Engineer: The target is a bacterial transcriptional repressor, with this sequence: MMLPMERNLESINILRRAGLRSTPQRLAIVREVFSRHHPTVAEVYDALRREFPTIGLATVYNTLRTMTEKGLVHELPFVNATRFEVNLTPHANLVCTRCGEIEDSEVFEDGFLNEMRQRASAAAGFEPEGQRIDIYGLCRSCAEQTANKL

The starting minibinder is: QPPMRAYQPEFLRMFEDIVKNSREEEAAKIQDPEQKQAFIDFAAKLKAAKTQADKERLFREYLDRQQELMEQ

The predicted pose of the binder on its target:
Amino acid sequence: MMLPMERNLESINILRRAGLRSTPQRLAIVREVFSRHHPTVAEVYDALRREFPTIGLATVYNTLRTMTEKGLVHELPFVNATRFEVNLTPHANLVCTRCGEIEDSEVFEDGFLNEMRQRASAAAGFEPEGQRIDIYGLCRSCAEQTANKL
Amino acid sequence: QPPMRAYQPEFLRMFEDIVKNSREEEAAKIQDPEQKQAFIDFAAKLKAAKTQADKERLFREYLDRQQELMEQ
């Protein structure tokens, strides 16, 4: 967990890299996105309304859109909602098909994902610019619940 | 899997719900007169729009206008 001052400095730096003027609402949006695991716009908006009752959905969405365009967060488009991730290091997303929770998995050996990307791309003469790896299944909680029903 | 999209359908649905259920409440939150008028105009146009494509265009234009006003 980061200290409040460290979170503010990181949030100010993120907004600067996004080319956005710092405002209390934008700083709070950045902090919320970086503190949650894969939030949707609705989840960020709902959290921000408690601190800033006058915050508009346009402010939340535009801030996230700009951060995405600048490569500071990535969109994870799922059927029911787009989620945002801040972990830009190589990883896989473990996506629960029952509850929708997402967990990052970074247990891969260094270079494994990079080699997969390069080999697949080279076979097609493709110049890769990135990848996303999603693994779909049931999280521990949902798997336990399904077993109890049976 | 597609690269960046300028817009996601769930965001438009959230605004449609606001316009339908909470238009006056949302407008009251907006302190800047130009931003408030932009919302009022958008809400009216969105309510009158007949196709999904028109709604998406109106939504994108509204978001861009709000961003412009916030940066001045």

Analyst: Every structure and binding outcome here comes from prediction, not measurement.

Engineer: What does Arg13Gln do? The binder's Arg13, in helix 1, has no stable contact with the target.

Analyst: The predicted effect is neutral, so the starting design remains the incumbent. Gln13 makes no lasting contact either. The binder's N-terminus picks up target His74 and Glu129, while hydrogen bonds to target Tyr61 and Thr82 disappear.

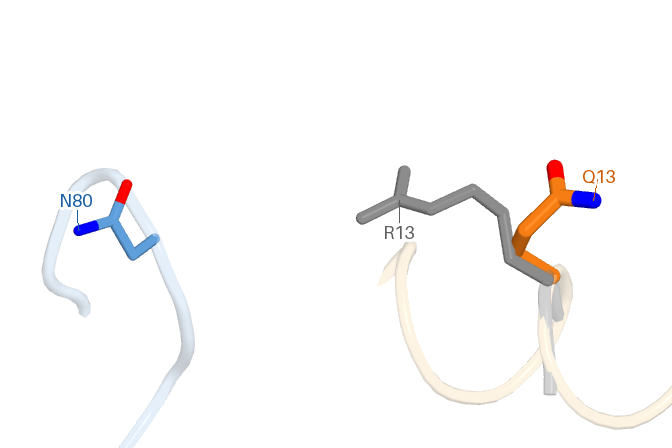
Arg13Gln is shown with target Asn80, the old side chain in gray, the new in orange and the target in blue. These views use one predicted model apiece and draw its polar contacts as dashes; some don't hold up in repeat predictions, and the text doesn't count them.

Engineer: What about Phe15Trp+Leu63Pro+Gln66Met? Phe15 in helix 1 rests against target Leu57 and Ala58. In helix 4, Leu63 meets target Ala58, Tyr61 and Asn62, and Gln66 meets Ala58.

Analyst: This mutant ranks lower. It has no reliable placement, so contacts cannot explain why. Proline may disrupt helix 4, but its effect isn't isolated.

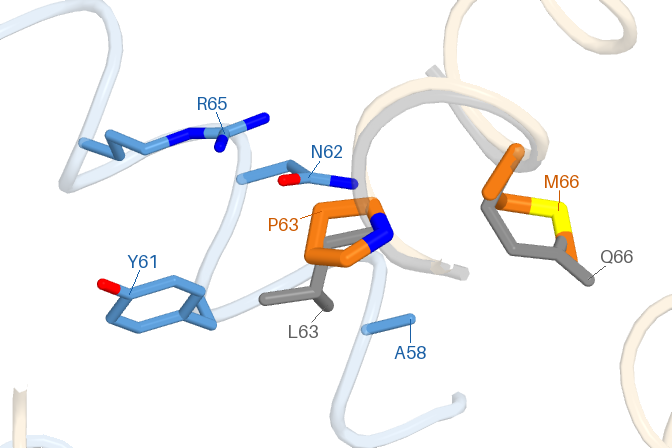
Leu63Pro and Gln66Met are overlaid on the earlier pose, with target Ala58, Tyr61, Asn62 and Arg65.

Engineer: And Met4Lys+Glu10Ser+Phe15Tyr? Loop residue Met4 has no regular partner, Glu10 in helix 1 grazes target Ala81 and Thr82, and Phe15 lies on target Leu57 and Ala58.

Analyst: That is a predicted loss, with the binding geometry left uncertain. Shortening Glu10 or adding a hydroxyl to a nonpolar contact could be responsible.

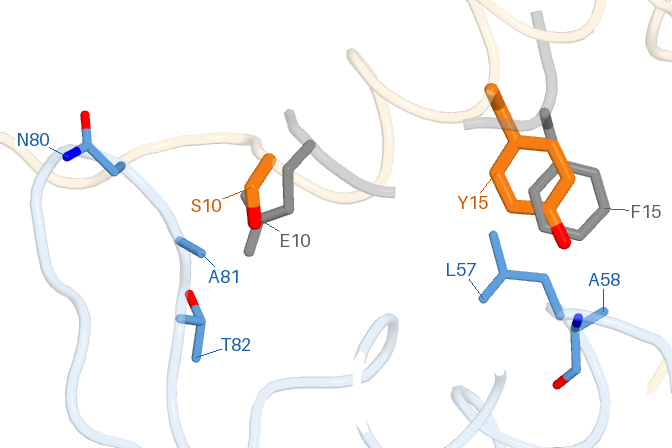
Glu10Ser and Phe15Tyr appear with target Leu57, Ala58, Asn80, Ala81 and Thr82.

Engineer: How does Ala6Ser+Met14Leu+Tyr62Ala fare? In helix 1, Ala6 has a backbone hydrogen bond to target Tyr61, and Met14 contacts target Ala42 and Leu57. The binder's Tyr62, in helix 4, brushes target Ala58.

Analyst: It is predicted to destabilize the complex greatly. No dependable arrangement emerges. Lost hydrophobic packing is plausible, though no single substitution can be blamed.

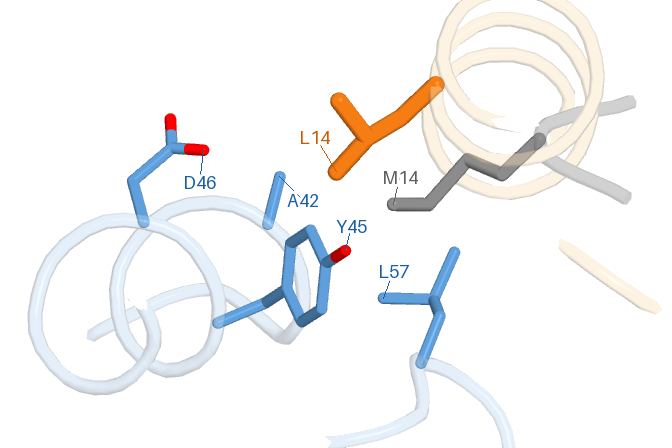
Met14Leu is drawn with target Ala42, Tyr45, Asp46 and Leu57.

Engineer: Glu26, in binder helix 2, only skims target Tyr45, Gly56 and Leu57. What happens with Glu26Met?

Analyst: It is expected to hurt, and the binder's placement becomes unclear. Those faint contacts don't explain the loss, although the negative charge may matter.

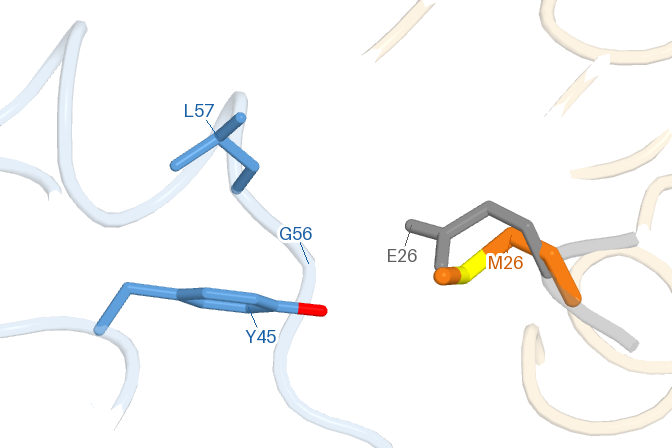
Glu26Met is shown with target Tyr45, Gly56 and Leu57.

Engineer: And Met70Asp, in helix 4, where the backbone of Met70 hydrogen-bonds to target Arg21?

Analyst: It ranks about level, so the incumbent stays. Asp70 keeps that bond, which presumably doesn't need a particular side chain.

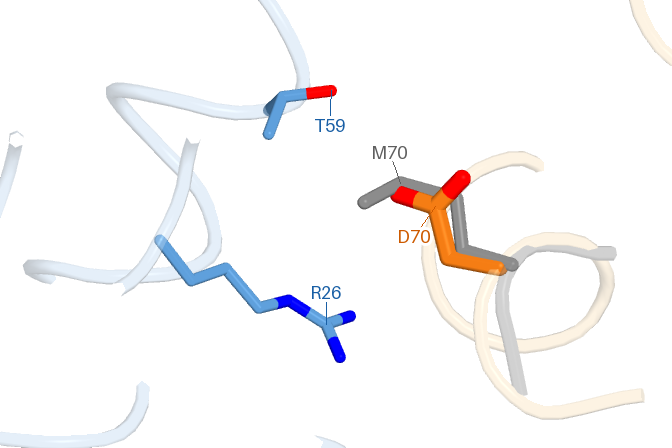
Met70Asp appears with target Arg26 and Thr59.

Engineer: What about Lys29Leu+Leu63Asn+Met70Glu? Lys29 in helix 2 leans on target Thr54, Leu63 meets target Ala58, Tyr61 and Asn62, and Met70 bonds to target Arg21.

Analyst: This is a predicted gain, and the mutant becomes the incumbent. Leu29 keeps the Thr54 contact. Asn63 leaves Ala58 and sits against Tyr61 and Asn62, retaining its backbone bond. Glu70 keeps the Arg21 bond and adds a salt bridge to target Arg26, plus packing and a hydrogen bond with target Thr59. Helix 1 contacts shift too, with Glu10 settling against target Ala81 and Thr82. Glutamate may reach partners that Asp70 cannot, but the three substitutions share the credit.

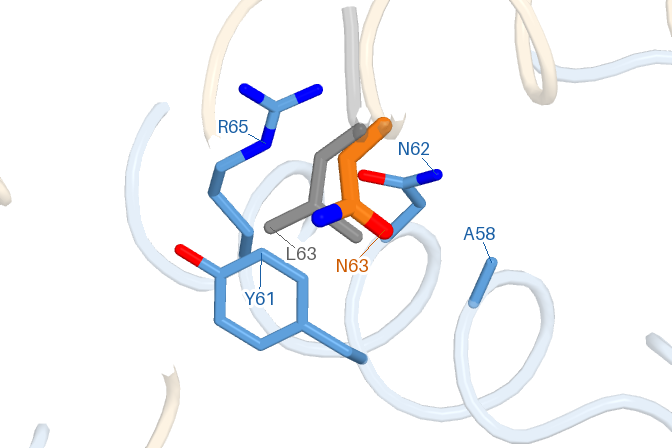
Leu63Asn is drawn with target Ala58, Tyr61, Asn62 and Arg65.

Engineer: With the binder's Asn63 now against target Tyr61 and Asn62, what does Asn63Tyr do?

Analyst: It ranks far lower, with no trustworthy binding geometry. A site that accommodates leucine or asparagine may be too tight for an aromatic ring.

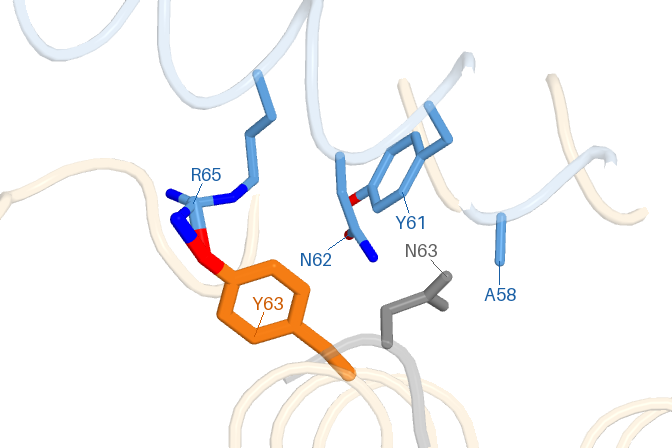
Asn63Tyr is shown with target Ala58, Tyr61, Asn62 and Arg65.

Engineer: And Gln8Asn? In this incumbent, Gln8 in helix 1 has no consistent target partner.

Analyst: The predicted effect is negative. Asn8 gains a hydrogen bond to target Thr82, so the contacts don't account for the result. An extra bond need not improve a design.

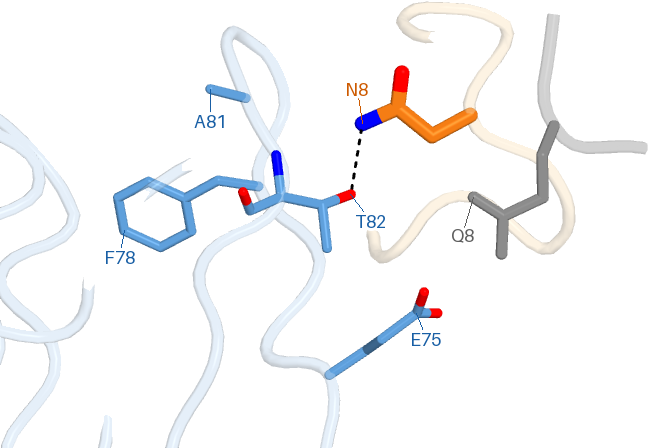
Gln8Asn appears with target Glu75, Phe78, Ala81 and Thr82.

Engineer: The binder's loop residue Arg5 forms a salt bridge with target Glu75. How does Arg5Lys compare?

Analyst: It is predicted to stabilize the complex and is carried forward. Lys5 lies against target Thr68 and Glu75 without the salt bridge. Its slimmer side chain may simply fit this surface better.

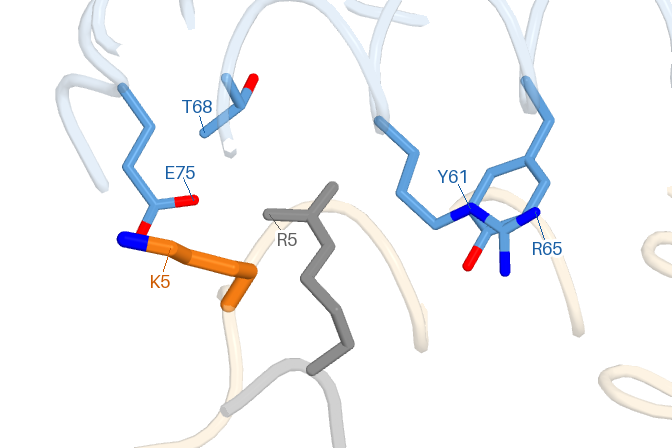
Arg5Lys is drawn with target Tyr61, Arg65, Thr68 and Glu75.

Engineer: In the new incumbent, Gln8 rests on target Tyr61 and hydrogen-bonds to it. What about Gln8Glu?

Analyst: The predicted loss is large, and the binder cannot be placed with confidence. Glutamate has nearly the same shape but lacks the amide's hydrogen-bond donor, so either that or the added charge is a likely cause.

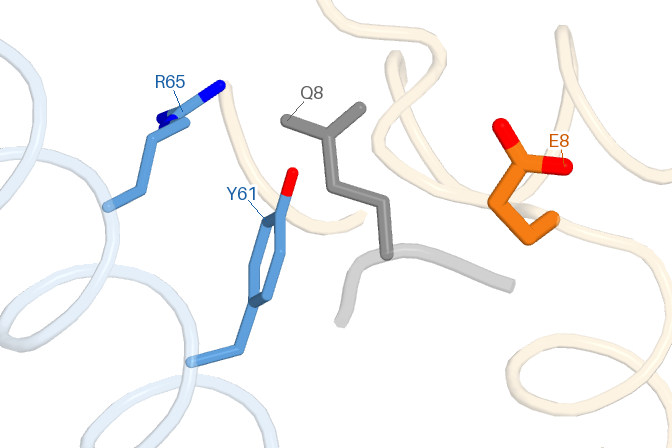
Gln8Glu is overlaid on the earlier pose, with target Tyr61 and Arg65.

Engineer: And Glu10Asn? Glu10 lies against target Ala81 and Thr82, hydrogen-bonding to both the backbone and side chain of that threonine.

Analyst: That is expected to hurt badly. No clear binding mode remains. A shorter, neutral side chain probably cannot replace the carboxylate there.

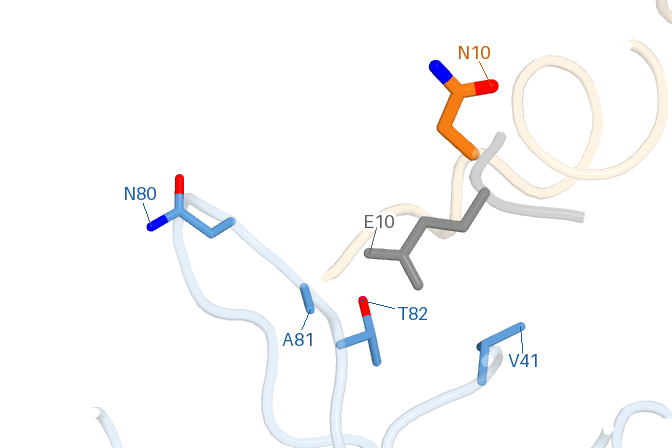
Glu10Asn is superimposed on the earlier pose, with target Val41, Asn80, Ala81 and Thr82.

Engineer: Glu71, in binder helix 4, makes a salt bridge to target Arg26. What does Glu71Asp do?

Analyst: The predicted effect is strongly negative. Asp71 keeps the bridge, but binder Lys5 loses its packing with target Glu75, and binder Gln67 loses a hydrogen bond to target Arg65. Holding the bridge with a shorter arm may shift the whole binder.

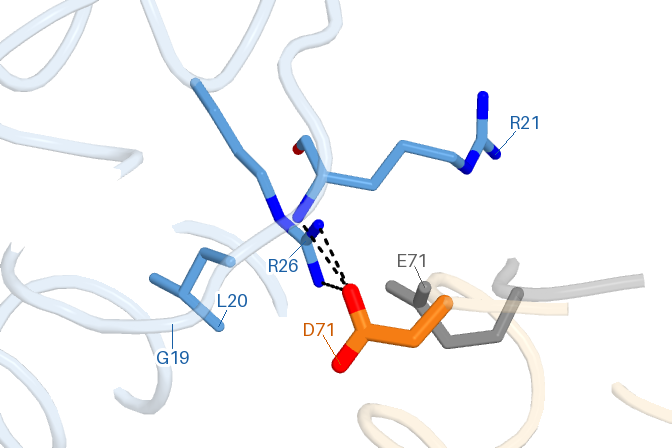
Glu71Asp is shown with target Gly19, Leu20, Arg21 and Arg26.

Engineer: How about Phe59Leu+Tyr62Phe+Glu70Phe, all in helix 4? Phe59 contacts target Tyr61, Tyr62 grazes target Ala58, and Glu70 engages target Arg26 and Thr59.

Analyst: This mutant ranks much lower, and its orientation is unresolved. Phe70 can form neither the salt bridge nor the side-chain hydrogen bond, which makes it a suspect, but the other substitutions may contribute.

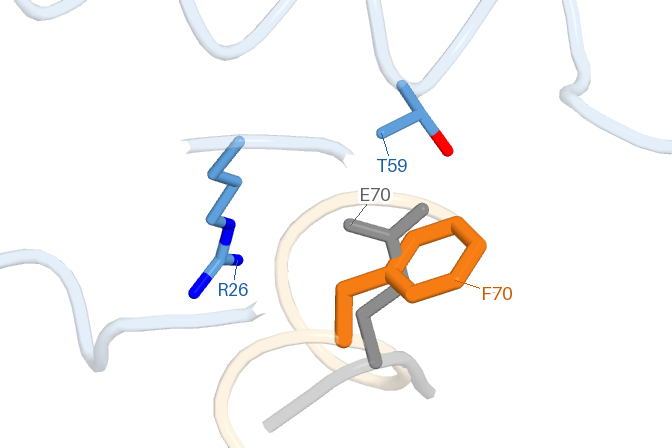
Glu70Phe is overlaid on the earlier pose, with target Arg26 and Thr59.

Engineer: What happens with Glu10Asp, where the binder's glutamate holds target Ala81 and Thr82?

Analyst: It is predicted to destabilize the complex severely. Asp10 keeps the same contacts, while binder Met14 gains target Ala42 and binder Lys5 loses target Glu75. That hardly explains so large a drop, but together with Glu10Asn it suggests that length matters here.

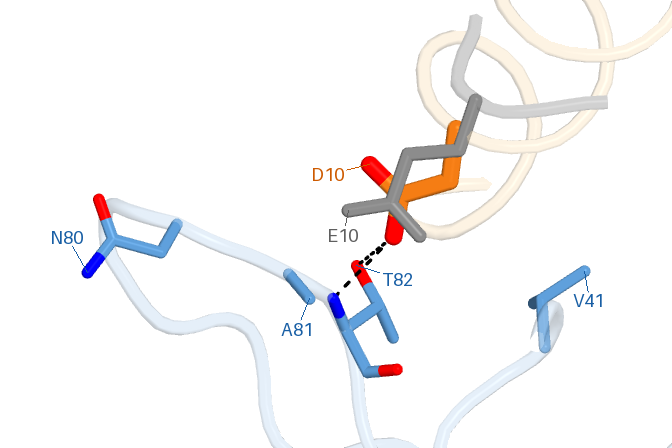
Glu10Asp appears with target Val41, Asn80, Ala81 and Thr82.

Engineer: And Gln66Met alone? Gln66, in helix 4, sits against target Ala58.

Analyst: It ranks higher and joins the incumbent. Met66 still covers Ala58, and binder Ala6 gains a contact with target Pro77. A nonpolar side chain probably suits alanine's methyl group better than an amide does. This hints that Phe15Trp or Leu63Pro drives the earlier triple mutant's loss, though the background differs.

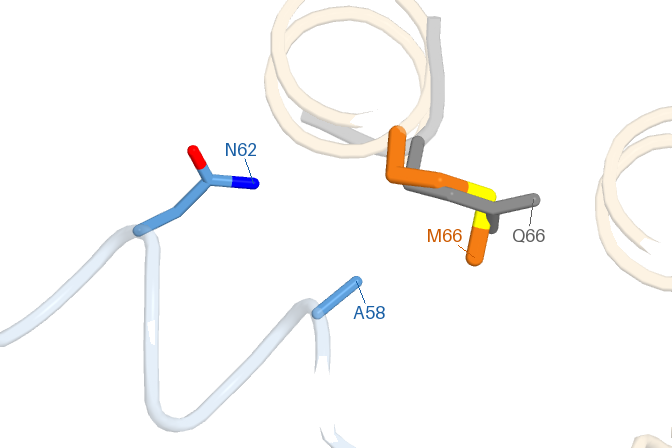
Gln66Met is drawn with target Ala58 and Asn62.

Engineer: What about Gln8Leu? Gln8 still touches target Tyr61 and hydrogen-bonds to it.

Analyst: That brings a large predicted loss. Leu8 has no such bond and scarcely reaches Tyr61. Since asparagine and glutamate also rank lower, the position seems to need both glutamine's length and its amide.

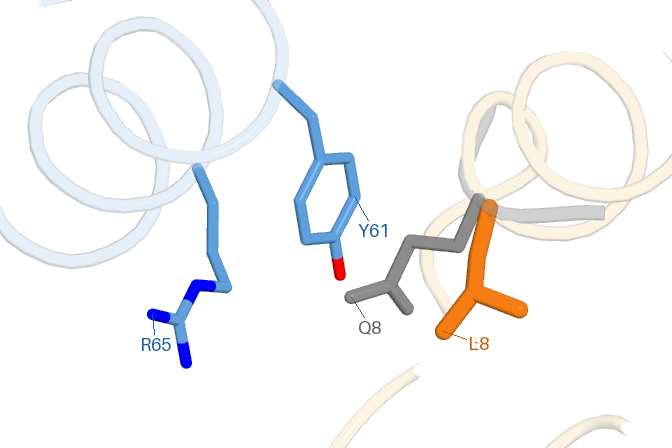
Gln8Leu is shown with target Tyr61 and Arg65.

Engineer: Which design is best overall?

Analyst: The one carrying Arg5Lys+Lys29Leu+Leu63Asn+Gln66Met+Met70Glu. It ranks far higher than the start, and its interface is predicted with confidence. Its sequence is: QPPMKAYQPEFLRMFEDIVKNSREEEAALIQDPEQKQAFIDFAAKLKAAKTQADKERLFREYNDRMQELEEQ

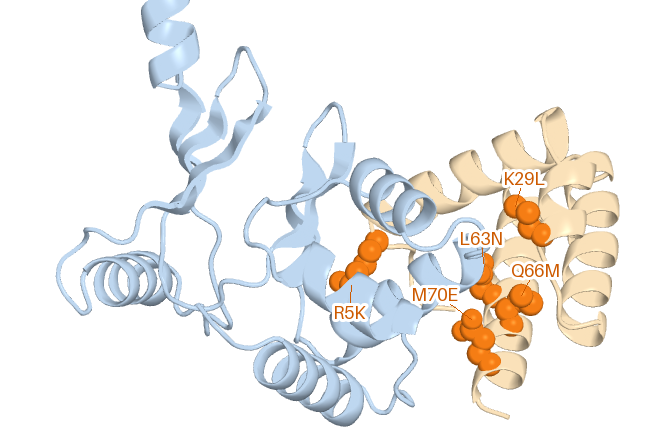
The whole final complex shows the target in pale blue and the binder in pale orange, with side chains that differ from the start as orange spheres.

Engineer: What does this target want from a binder?

Analyst: The predictions favor a nonpolar center flanked by polar side chains of suitable length. The binder's Phe11, Met14, Phe15, Ile18, Phe59, Tyr62 and Met66 cover the target patch around Val41, Leu57, Ala58 and Tyr61, with binder Leu29 on target Thr54. Several of these roles rest on modelled contacts rather than isolated substitutions.

On one flank, the predictions favor Lys5 against target Thr68 and Glu75, Gln8 bonded to target Tyr61, and Glu10 bonded to target Thr82, while the binder's Tyr7 supplies broad aromatic packing. Elsewhere, acids meet the target's arginines: Glu26 pairs with Arg49, Asp64 with Arg65, and Glu70 and Glu71 with Arg26. The binder's Asn63 and Gln67 add hydrogen bonds to target Asn62 and Thr66.

The predictions disfavor shortening binder Glu10 or Glu71, changing Gln8's length or amide, replacing Glu26 with methionine, and putting a bulky ring at position 63. Larger rings at binder position 15, proline at 63 and phenylalanine at 70 are also suspect, though they appear only alongside other substitutions.